Student: The target is an antibiotic biosynthesis monooxygenase from Hyphomicrobiales: MAIKVVVQFKALKDRQEAFEAIMHSVSADLPGVSGCQGVEVLKDLDDACRFTLVESWENEAIHKAHIDGLIADGTWAMISGHLAEDPVSGYFQTL

The starting design is a 63-residue minibinder: SKEEEKAMILRRARFFFVVLGAYYEVDLKKAKSEKDKKEILKKFEKEFIEGAEKFLEKLEAVN

Where do they meet?

Tutor: The binder's first helix lies across a mostly helical site, with its second helix alongside. The target offers a hydrophobic patch, including Ile22, Val26, Leu70, Met78 and Ile79, bordered by charged Asp14, Arg15, Asp29 and Asp73. Every effect we discuss, like every structure, is computed rather than measured.

Student: What does Phe55→Tyr do in the binder's second helix?

Tutor: Predicted affinity is about unchanged, so the parent sequence stays. Phe55 rests against target Asp73, whereas tyrosine hydrogen-bonds to it. Meanwhile, binder Phe16 loses contact with target Thr75, perhaps offsetting the new bond.

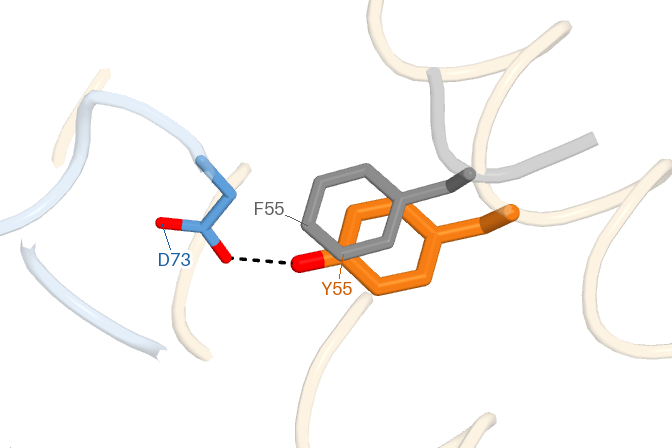
Phe55→Tyr beside target Asp73, with the old side chain gray, the new one orange and target residues blue. Throughout, dashed lines are the polar contacts of just the one model drawn; the text follows the consensus of the predictions, so the two can differ.

Student: And Tyr23→Leu with Glu47→Phe, one on each helix?

Tutor: That mutant comes out far behind in the prediction. In the parent sequence, Tyr23 touches target Arg15, Gly81 and His82 and makes a backbone hydrogen bond to that arginine, while Glu47 grazes target Met78. The mutant cannot be placed reliably, so its contacts offer no explanation.

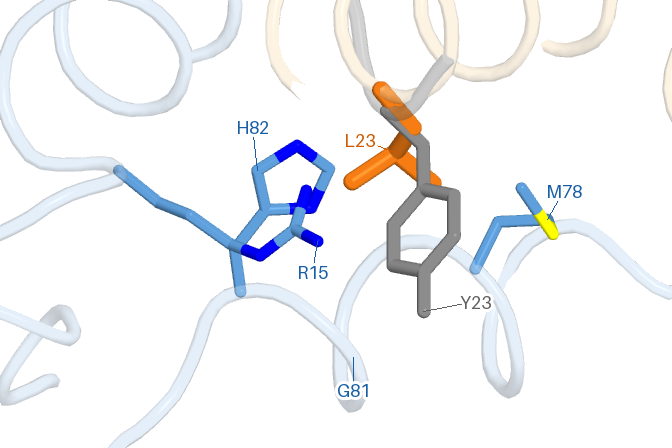
Tyr23→Leu, overlaid on the parent's pose, near target Arg15, Met78, Gly81 and His82.

Student: What about Arg14→Ala with Phe15→Lys in the first helix?

Tutor: The pair is predicted to diminish binding. Alanine gives up Arg14's salt bridge to target Asp29. Lys15 takes over that bridge and hydrogen-bonds to target Ser25, but abandons the ring's packing against target Ile22, Ser25, Val26, Leu70, Thr75 and Ile79. Polar links probably cannot repay so much lost burial, though either mutation could contribute.

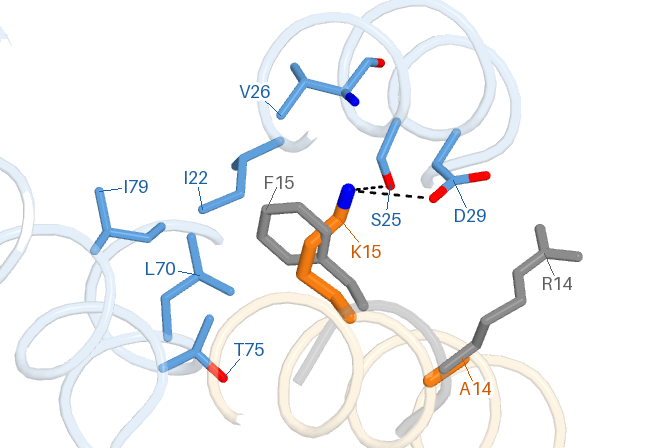
Arg14→Ala and Phe15→Lys, with target Ser25, Asp29 and the neighboring hydrophobic residues.

Student: How does Phe15→Tyr fare alone?

Tutor: It underperforms in silico. Tyrosine touches the same target residues as phenylalanine, so the contacts don't explain the drop. One possibility is that its hydroxyl sheds water on entering this greasy pocket and finds no hydrogen-bond partner in return.

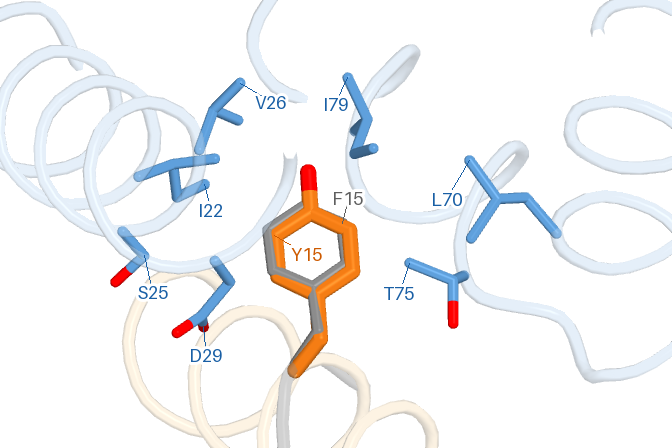
Phe15→Tyr among target Ile22, Val26, Leu70, Thr75 and Ile79.

Student: What happens with Phe16→Ile plus Glu47→Phe?

Tutor: Predicted affinity decreases. Phe16 lies against target Asp73, Gly74 and Thr75, a stretch isoleucine hardly reaches. Phe47 settles on target Met78, and the first helix gains some contacts, but binder Phe15 loses target Ile22 and Leu70, and binder Tyr23 stops packing against target Arg15. The helix may sit less snugly, though neither mutation is isolated.

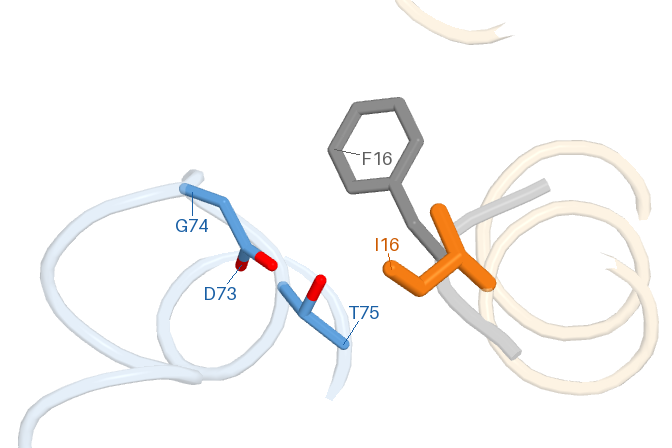
Phe16→Ile next to target Asp73, Gly74 and Thr75.

Student: And Arg11→Tyr with Arg12→Lys, earlier in the first helix?

Tutor: They come out level in the prediction and are not kept. Arg11 hydrogen-bonds to the backbone of target Gly32, while tyrosine instead leans on target Asp29 and Val33, possibly an even trade. Arg12 only skims the target, so little is lost when lysine makes no lasting contact.

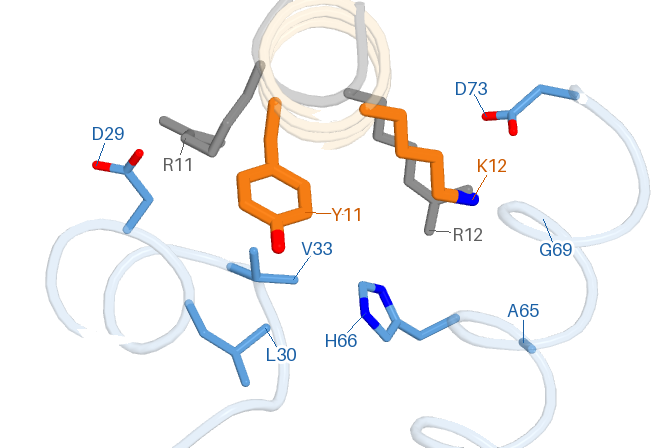
Arg11→Tyr and Arg12→Lys near target Asp29, Val33, His66, Gly69 and Asp73.

Student: Toward that helix's other end, what about Asp27→Trp with Lys30→Arg?

Tutor: Predicted affinity decreases sharply. The parent sequence has two complementary salt bridges here, Asp27 to target Arg15 and Lys30 to target Asp14. Bulky, neutral tryptophan cannot preserve the first, which is a plausible cause, but the mutant has no dependable pose and the two effects cannot be separated.

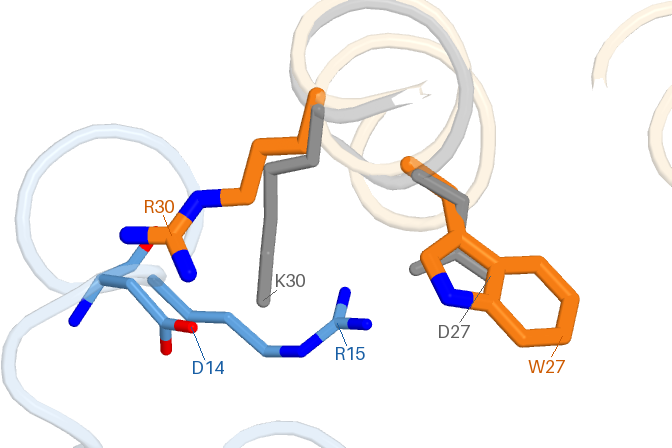
Asp27→Trp and Lys30→Arg, overlaid on the parent's pose, beside target Asp14 and Arg15.

Student: What does Lys54→Arg do in the second helix?

Tutor: It makes no appreciable difference in silico. Lysine brushes target Ala72, and arginine reaches the backbone of target Asp73 with a hydrogen bond, which may merely replace one to water. The starting design remains the parent sequence.

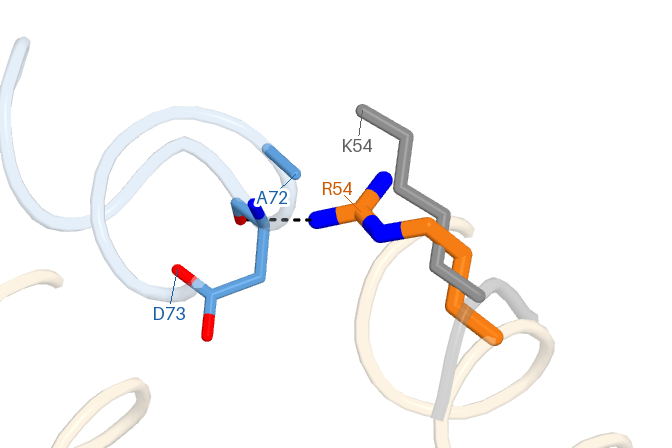
Lys54→Arg with target Ala72 and Asp73.

Student: And Lys54→Met together with Phe55→Tyr?

Tutor: This mutant comes out ahead in the prediction and becomes the parent sequence. Met54 packs against target Asp73 while Tyr55 hydrogen-bonds to it, although packing is lost between binder Phe16 and target Thr75, and between binder Tyr23 and target Arg15. Since Tyr55 alone changes little, methionine's closer fit seems to matter, either by itself or in partnership with the tyrosine.

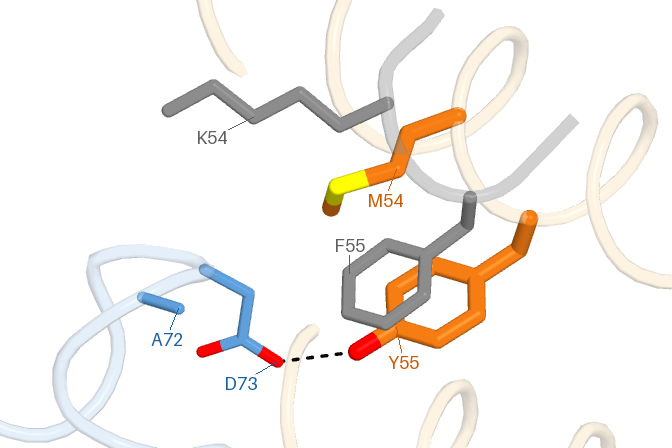
Lys54→Met and Phe55→Tyr beside target Ala72 and Asp73.

Student: Back in the first helix, how do Phe15→Leu and Val19→Ala fare?

Tutor: Together they are predicted to diminish binding. Of the ring's many partners, Leu15 keeps only target Thr75. Ala19 still touches target Ile22 and Met78 but loses valine's reach to Thr75 and Ile79. Despite new contacts elsewhere, the smaller side chains probably leave the hydrophobic center underfilled.

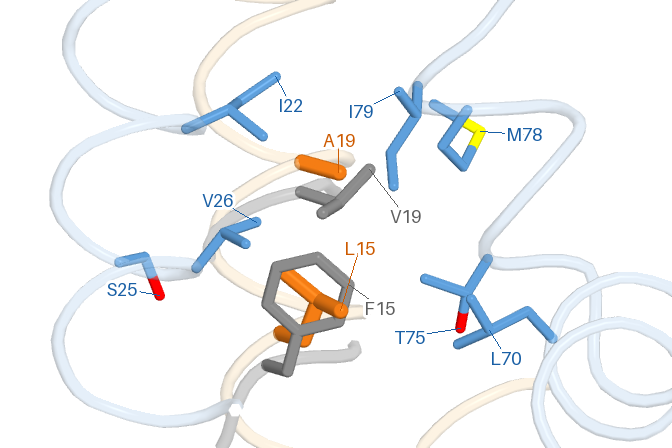
Phe15→Leu and Val19→Ala facing target Ile22, Val26, Leu70, Thr75, Met78 and Ile79.

Student: What about Tyr23→Ser with Glu47→Lys?

Tutor: The pair outperforms the parent sequence in silico, and both mutations carry forward. Tyr23, by now resting on target Met78 and His82, gives way to a small hydroxyl side chain that hydrogen-bonds to His82. Lys47 has no stable partner, and binder Lys30 loses its packing on target Asp14. The new bond may explain the gain, but the charge reversal at 47 could also contribute.

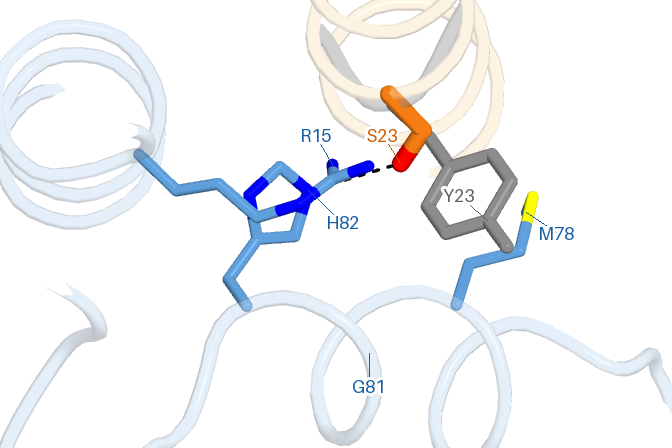
Tyr23→Ser near target Arg15, Met78, Gly81 and His82.

Student: One helical turn along, what does Val26→Lys do?

Tutor: It comes out behind in the prediction. Valine sits against target Arg15, whereas lysine only grazes target Asp14, Arg15 and Glu17, and the bond from binder Ser23 to target His82 disappears. A flexible positive side chain likely makes a poorer neighbor for arginine than a compact nonpolar one.

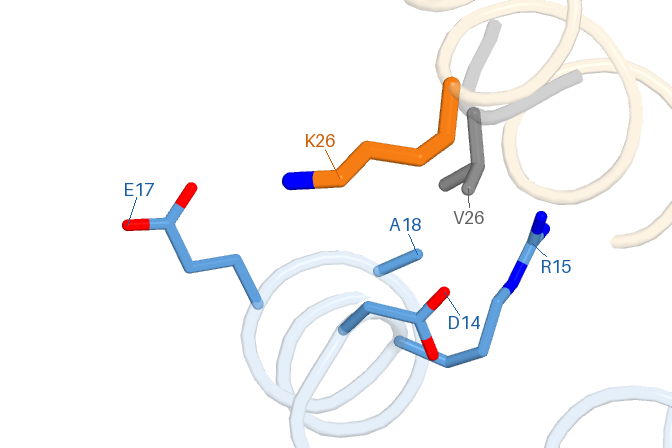
Val26→Lys with target Asp14, Arg15, Glu17 and Ala18.

Student: And Ala22→Phe, in the same helix?

Tutor: Predicted affinity increases, and Phe22 joins the parent sequence. Alanine contacts only target Ile22, but the ring also covers target Ala21, presumably burying more nonpolar surface. Elsewhere, binder Lys30 regains its packing on target Asp14, while binder Arg12 loses a salt bridge to target Asp73.

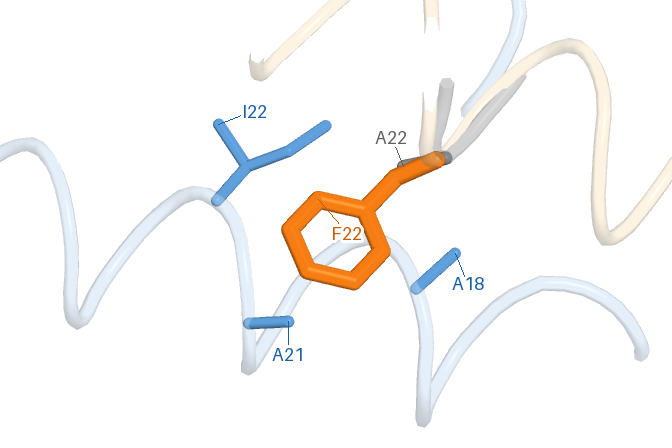
Ala22→Phe opposite target Ala18, Ala21 and Ile22.

Student: What happens with Lys30→Leu?

Tutor: It is predicted to boost binding and is kept. Lysine forms a salt bridge with target Asp14 but also holds its positive charge close to target Arg15. Leucine nestles against both. Removing the repulsion and adding packing apparently outweigh the lost bridge.

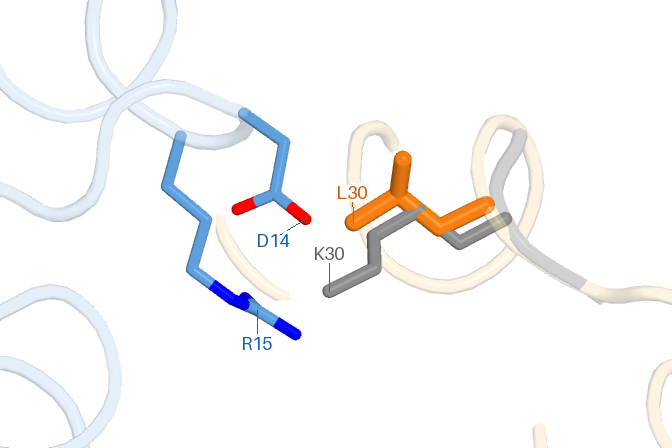
Lys30→Leu beside target Asp14 and Arg15.

Student: How about Glu5→Lys in the first helix with Lys42→Glu in the second?

Tutor: Predicted affinity holds roughly steady, so the parent sequence stands. Neither position engages the target consistently before or after, and the two reversals leave the net charge unchanged.

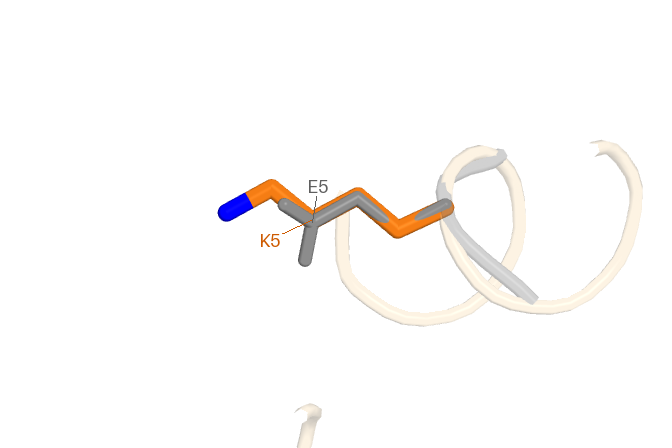
Glu5→Lys, with no target residue close enough to draw.

Student: And Phe22→Pro?

Tutor: That mutant underperforms by a wide margin in silico. Proline touches target Ala18 and Ile22 but gives up Ala21. Binder Phe15 also loses target Ile22, and binder Arg11 loses its hydrogen bond to the backbone of target Asp29. Proline lacks the amide hydrogen a helix relies on, so it probably distorts the main binding helix as well as removing the ring.

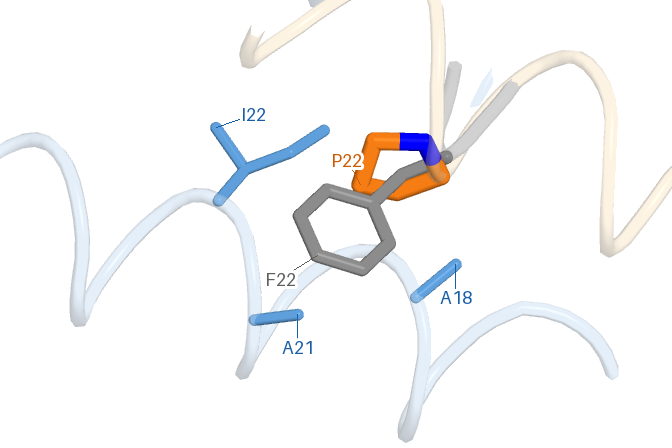
Phe22→Pro opposite target Ala18, Ala21 and Ile22.

Student: Which design is best overall?

Tutor: The one carrying Ala22→Phe, Tyr23→Ser, Lys30→Leu, Glu47→Lys, Lys54→Met and Phe55→Tyr. It comes out far ahead of the start in the prediction, with a confidently modelled interface. Its sequence is: SKEEEKAMILRRARFFFVVLGFSYEVDLKLAKSEKDKKEILKKFEKKFIEGAEMYLEKLEAVN

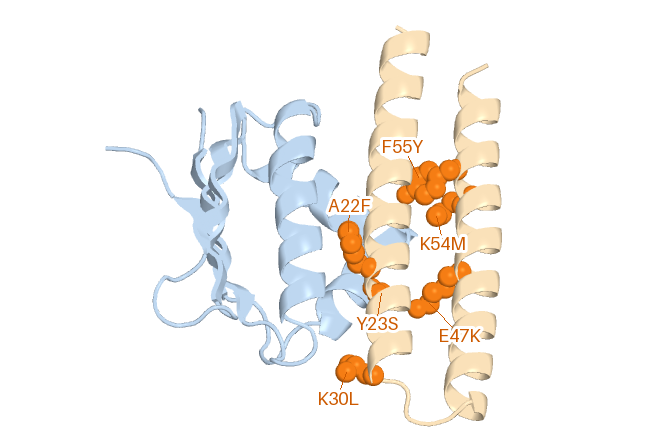
The final complex, with the target pale blue, the binder pale orange and side chains that differ from the start as orange spheres.

Student: So what does this target want from a binder?

Tutor: The predictions favor an unbroken helix that fills the hydrophobic patch: Phe15 and Val19 at the center, Phe16 and Leu20 against target Met78, and Phe22 over target Ala21 and Ile22.

At the rim, the favored design pairs Arg14 with target Asp29, Asp27 with target Arg15, and Lys29 with target Glu17, while nonpolar Val26 and Leu30 flank that arginine. Ser23 offers a hydroxyl to target His82, and Met54 and Tyr55 meet target Asp73, though those gains come from paired mutations.

The predictions argue against adding polarity or removing bulk at the center, placing lysine beside target Arg15, and putting proline in the binding helix. An extra hydrogen bond at the rim is not necessarily enough to raise predicted affinity.